The target is a DUF3509 domain-containing protein from Pseudomonas, possibly just one domain of the full protein. The site spans a set of strands, the helices beside them and the loops around both.

Target sequence: MYLSHKLMDKYISRFTKETGCQLELERGPTGICFKAISTEGQCLGQRHLSTSQLGNGVLVQAVMLDFIAQVKRLQELGGKTVTTGSHSLRDDSGAAPRH

The binder is an antibody Fv, starting as: VH: QVQLVQSGAEVKKPGASVKVSCKASGYDFTRYRMHWVRQAPGQGLEWMGYISMLSGKTNYHQNFKDRVTMTRDTSISTAYMELSRLRSDDTAVYYCARSPLTWSSYDFFEPWGQGTTVTVSS VL: DIVMSQSPSSLSASVGDRVTITCKSSQSLELYNLGDNPLAWYQQKPGKSPKLLIYWASTRASGVPDRFSGSGSGTDFTLTISSLQPEDFATYYCQQAYYYYTFGQGTKLEIK

Every structure and outcome here comes from prediction, and none has been measured. Numbering runs sequentially along each chain. Binder residues carry VH or VL, and residues without a prefix belong to the target. Each step mutates the parent sequence, meaning the best design so far.

Q: VH S55, in CDR-H2, hydrogen-bonds to E24 through both backbone and side chain and rests against I37. What does VH S55D do?

A: It is predicted to be very damaging, and no reliable pose emerges. A likely cause is repulsion, since a carboxylate replaces a hydrogen-bond donor beside the acidic E24.

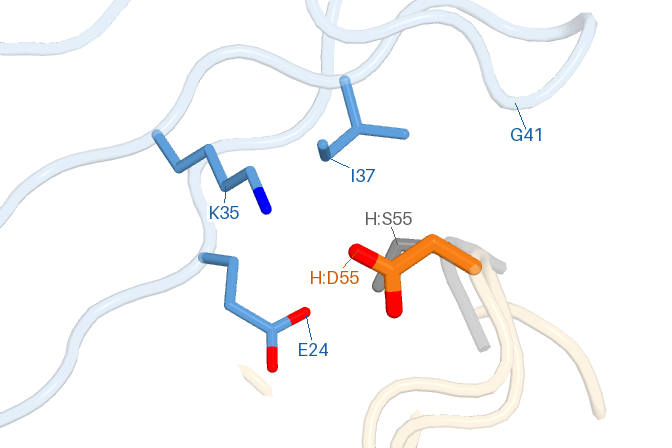
VH S55D near E24, K35 and I37, with the old side chain gray, the new one orange and target residues blue. These views use one predicted model apiece and draw its polar contacts as dashes; the text counts only contacts that most of the models share.

Q: VH Y106, in CDR-H3, lies against R27, and VL L34, in CDR-L1, against L3. How do VH Y106S and VL L34P fare together?

A: The pair is predicted to be helpful and enters the parent sequence. Neither new residue keeps a steady target contact, but VL N33 now meets Y2. The loops may settle better, though neither mutation can be credited alone.

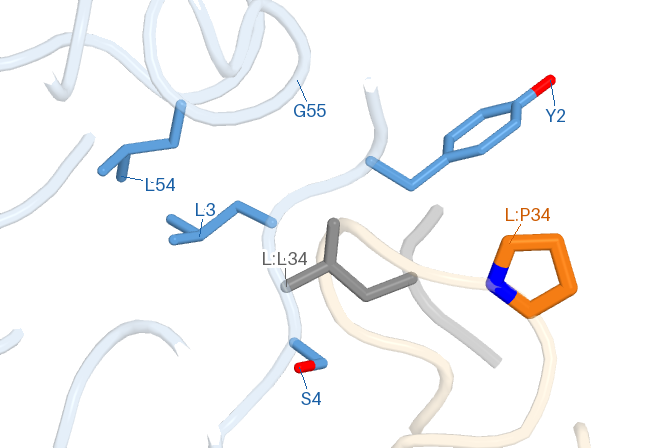
VL L34P beside target residues Y2, L3 and S4.

Q: VH S55 still bonds to E24 and touches I37, while VL N33 lies along Y2, L3 and S4. What follows from VH S55N with VL N33L?

A: This step is predicted to be very harmful, leaving no dependable model of the complex. Asparagine may fit poorly beside E24, or leucine may disturb CDR-L1, and the two effects cannot be separated.

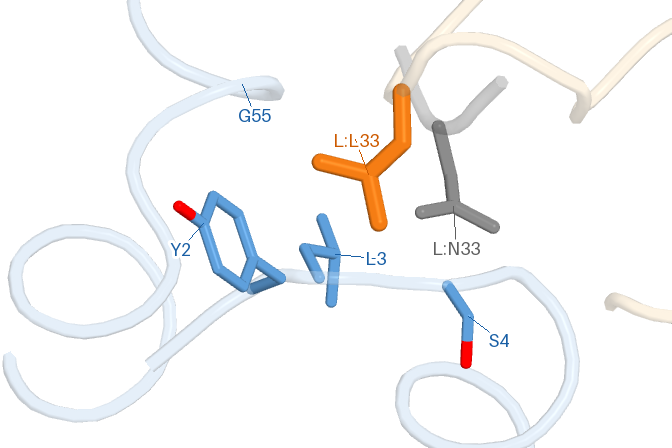
VL N33L with Y2, L3, S4 and G55 of the target.

Q: Suppose the serine next to E24 and I37 becomes hydrophobic. How does VH S55I compare with the parent sequence?

A: It is predicted to be harmful. Isoleucine keeps the I37 contact but loses the hydrogen bonds to E24. Together with the aspartate result, this suggests that a small, neutral, polar residue suits the position.

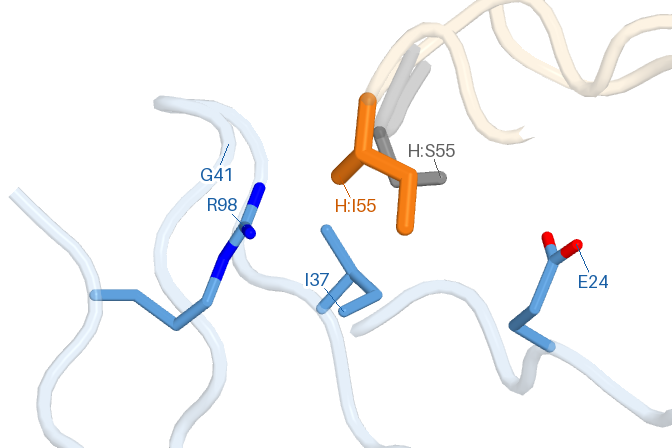
VH S55I near E24, I37 and G41.

Q: VL D36, in CDR-L1, touches S4 and H5 and hydrogen-bonds to the backbone and side chain of H5. What about VL D36M?

A: The mutation is predicted to be damaging. Methionine only grazes L3, S4 and H5, although VH S104 gains contact with H5. The lost hydrogen bonds probably matter, as a thioether is a much poorer acceptor than a carboxylate.

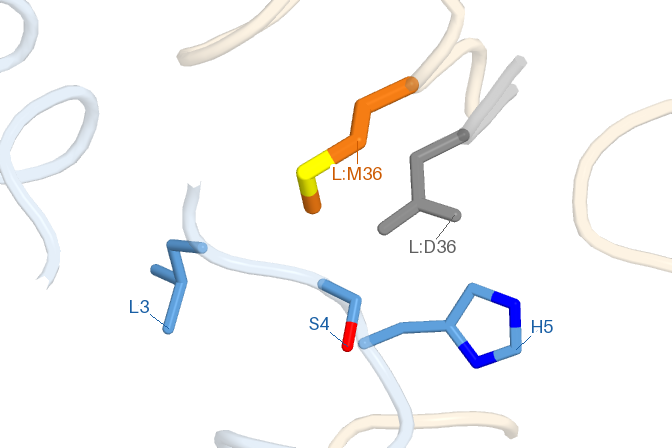
VL D36M alongside L3, S4 and H5.

Q: VH W103, in CDR-H3, sets its rings against the hydrophobic M8, L25 and I32. What happens when VH W103G removes the side chain?

A: The change is predicted to be advantageous and is carried forward. Glycine only brushes D9, I12 and L25, but VH T102 gains a hydrogen bond to the L23 backbone, VH S104 meets H5, and VH D107 presses against R27. VH S55 loses its side-chain bond to E24, so that bond appears dispensable in this setting. A smaller, more flexible residue may let its neighbours sit closer to the target.

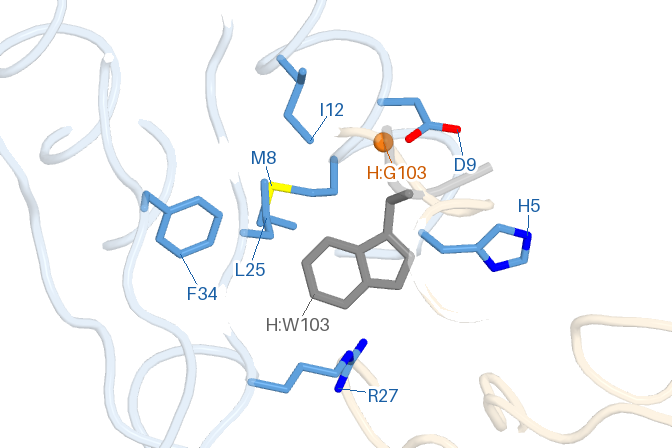
VH W103G among M8, D9, I12 and L25.

Q: VL Y99, in CDR-L3, covers G28 and P29. What is the effect of VL Y99K?

A: Lysine here is predicted to be harmful. It touches only P29, and VH S55 leaves I37. New contacts form between VL Y100 and G28, VH T102 and Q22, and the backbones of VH L101 and L25, without making up the difference. A flat ring plausibly suits a glycine-proline surface better than a flexible, charged chain.

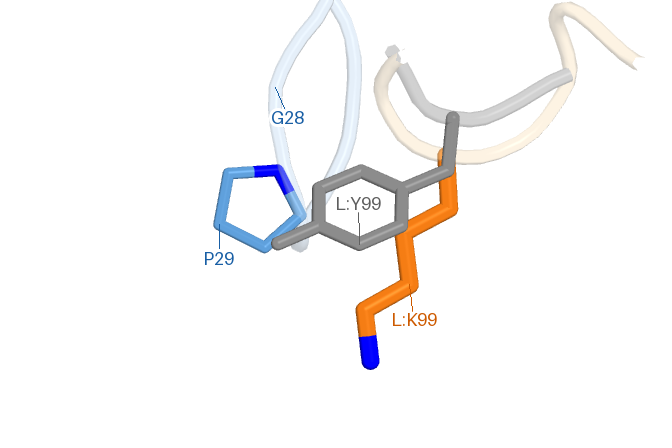
VL Y99K next to G28 and P29.

Q: VH L101, in CDR-H3, leans on Q22 and E24. How does VH L101E fare?

A: It is predicted to be damaging. Glutamate touches the same residues but brings negative charge close to E24, which probably repels it. VH S55 regains its bond to E24, while VH S52 loses its own and VH D107 loses its packing against R27.

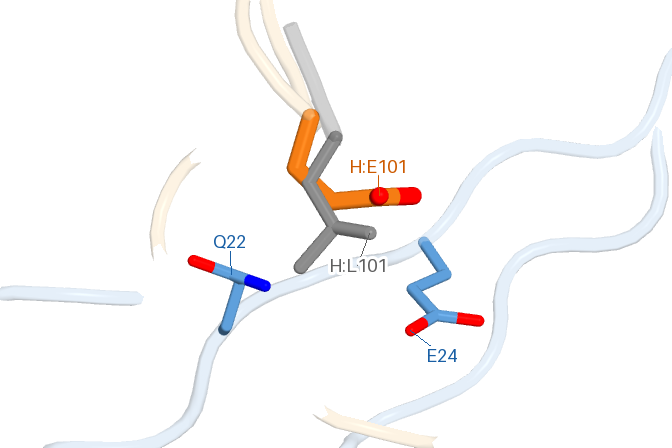
VH L101E with target residues Q22 and E24.

Q: VH L54, in CDR-H2, nestles among Q22, I37 and G41. What comes of the larger side chain in VH L54Y?

A: The result is predicted to be very harmful. Tyrosine touches I37 and S38 and hydrogen-bonds to the backbones of S38 and T39, but gives up Q22 and G41. VH S55 also loses I37, and VL A97 loses its backbone bond to R27. The ring may be too large for the leucine's niche, shifting the binder despite the new bonds.

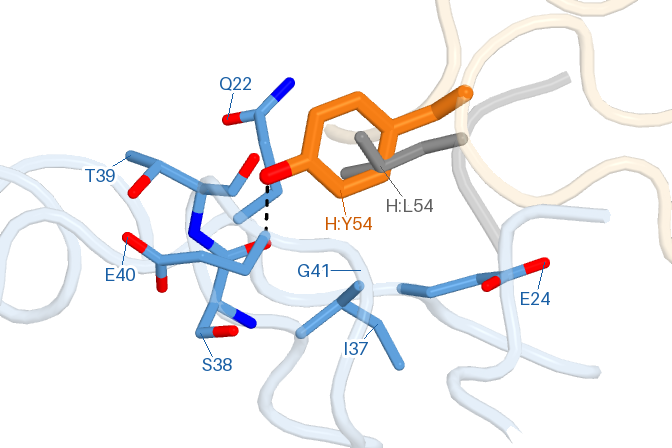
VH L54Y near Q22, I37, S38, T39 and G41.

Q: VH R31, in CDR-H1, makes only glancing contact with Q22. What does VH R31K change?

A: The swap is predicted to be harmless, about level with the parent sequence, and is not adopted. Lysine skims Q22 in the same way, though the VL A97 bond to R27 drops out. Keeping the charge at a peripheral position presumably disturbs little.

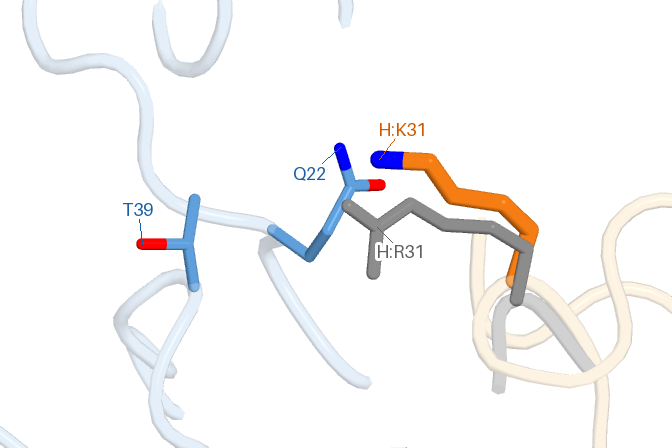
VH R31K beside Q22 and T39.

Q: VH S52, in CDR-H2, hydrogen-bonds to E24, and VL Y32, in CDR-L1, spreads across L3, S4, H5, M8 and L54. What happens with VH S52T plus VL Y32P?

A: The combination is predicted to be very damaging, and the binder cannot be placed with confidence. Proline removes a broad aromatic surface and constrains the backbone, while threonine could crowd E24. Either or both may be responsible.

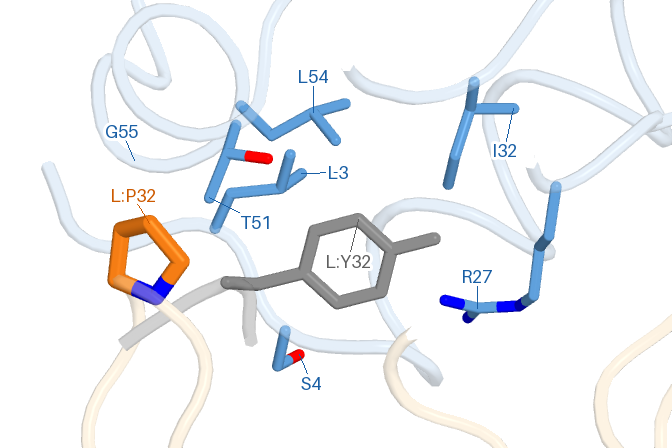
VL Y32P, laid onto the parent sequence's pose, near L3, S4, I32 and L54.

Q: VH L54 sits against Q22, I37 and G41, and VL D36 touches S4 and bonds to H5. How do VH L54D and VL D36H perform together?

A: They are predicted to be very harmful. Aspartate loses the leucine's packing and puts like charge near E24, while histidine retains only S4. Elsewhere, VH L101 gains a backbone bond to L25, VH T102 trades I12 for Q22, and VH S55 leaves I37. Both mutations have plausible costs, so neither takes the blame alone.

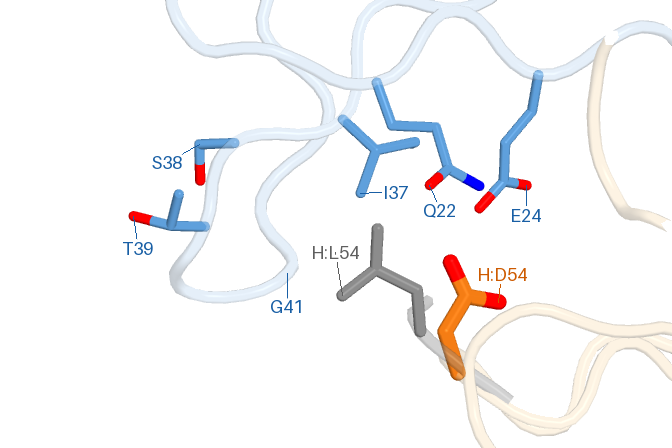
VH L54D among Q22, E24, I37 and G41.

Q: VH S104, in CDR-H3, touches H5 and hydrogen-bonds to D9 through backbone and side chain. What does the extra methyl group of VH S104T do?

A: It is predicted to be helpful, and the mutation joins the parent sequence. Threonine keeps the serine's contacts, adds a hydrogen bond to the H5 backbone, and fits against M8 and D9. VH T102 loses I12 and VL D36 loses S4. The methyl probably fills space along the helix while orienting the hydroxyl.

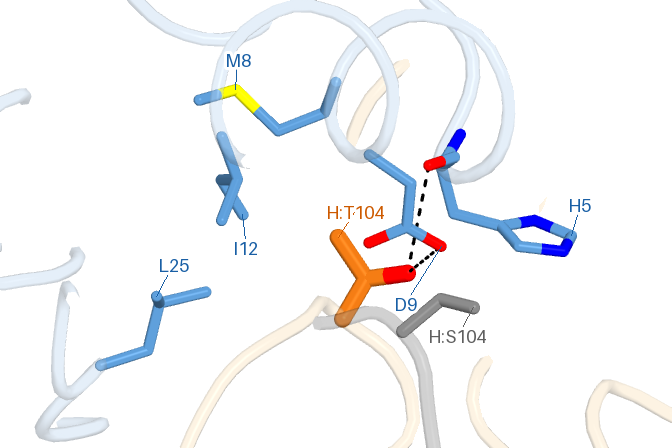
VH S104T alongside H5, M8 and D9.

Q: VH T102, in the same loop, hydrogen-bonds to the backbone of L23. What about the similarly shaped side chain of VH T102V?

A: Valine is predicted to be damaging. It rests against Q22 and L23 but cannot make the hydrogen bond. Because the shape hardly changes, the missing hydroxyl is the likely cause.

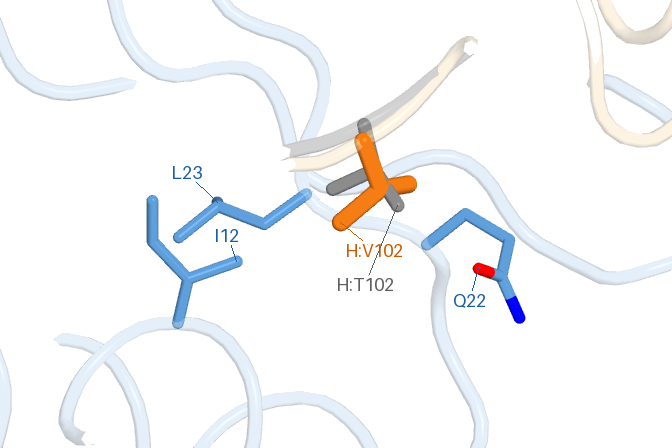
VH T102V with I12, Q22 and L23.

Q: VL Y98, in CDR-L3, lightly brushes R27, G28 and T51. How does VL Y98D turn out?

A: This mutation is predicted to be harmful. Aspartate only grazes R27 and G28 and forms no salt bridge, while VL Y32 gains I32 and VL D36 regains S4. These contacts do not explain the decline.

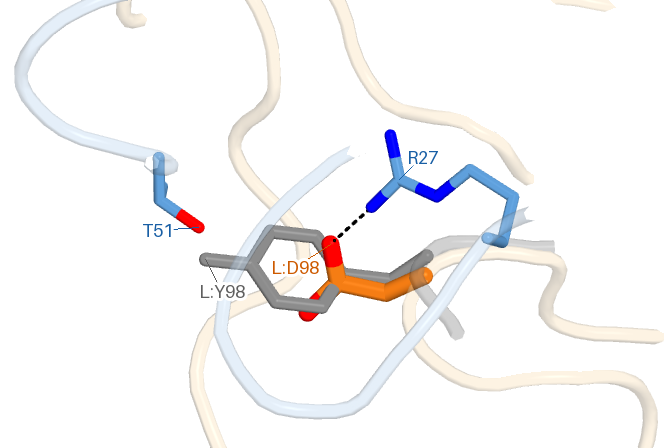
VL Y98D near R27 and T51.

The best design carries VH W103G, VH S104T, VH Y106S and VL L34P. It is predicted to be far better than the start, with a confidently modelled interface.

Its sequence is: VH: QVQLVQSGAEVKKPGASVKVSCKASGYDFTRYRMHWVRQAPGQGLEWMGYISMLSGKTNYHQNFKDRVTMTRDTSISTAYMELSRLRSDDTAVYYCARSPLTGTSSDFFEPWGQGTTVTVSS VL: DIVMSQSPSSLSASVGDRVTITCKSSQSLELYNPGDNPLAWYQQKPGKSPKLLIYWASTRASGVPDRFSGSGSGTDFTLTISSLQPEDFATYYCQQAYYYYTFGQGTKLEIK

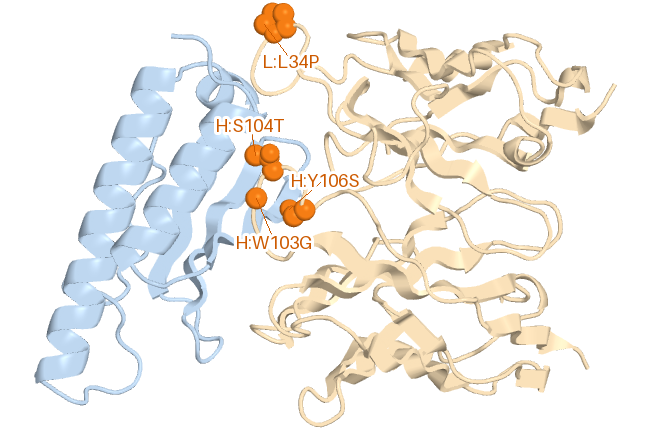
The whole final complex, with the target pale blue, the binder pale orange and side chains that differ from the start as orange spheres.

Along the target's strands, the predictions favor small hydroxyl residues at VH S52 and VH S55 near E24, and a hydroxyl at VH T102 for the L23 backbone. They favor medium-sized aliphatic side chains at VH L54 and VH L101, and an aromatic ring at VL Y99 over G28 and P29. VH R33 bonds to the L25 backbone and VH D107 forms a salt bridge with R27, though neither is tested by mutation.

Along the helix bearing H5, M8 and D9, the predictions favor glycine at VH 103, threonine at VH 104 and a hydrogen-bond acceptor at VL D36. VL Y32 adds broad aromatic contact there, but like VH S52, VH S106 and VL P34, it is tested only as part of a pair.

The predictions argue against negative charge near E24, a bulky ring at VH 54, aspartate in place of VL Y98, and nonpolar replacements for side chains that hydrogen-bond to the target's backbone.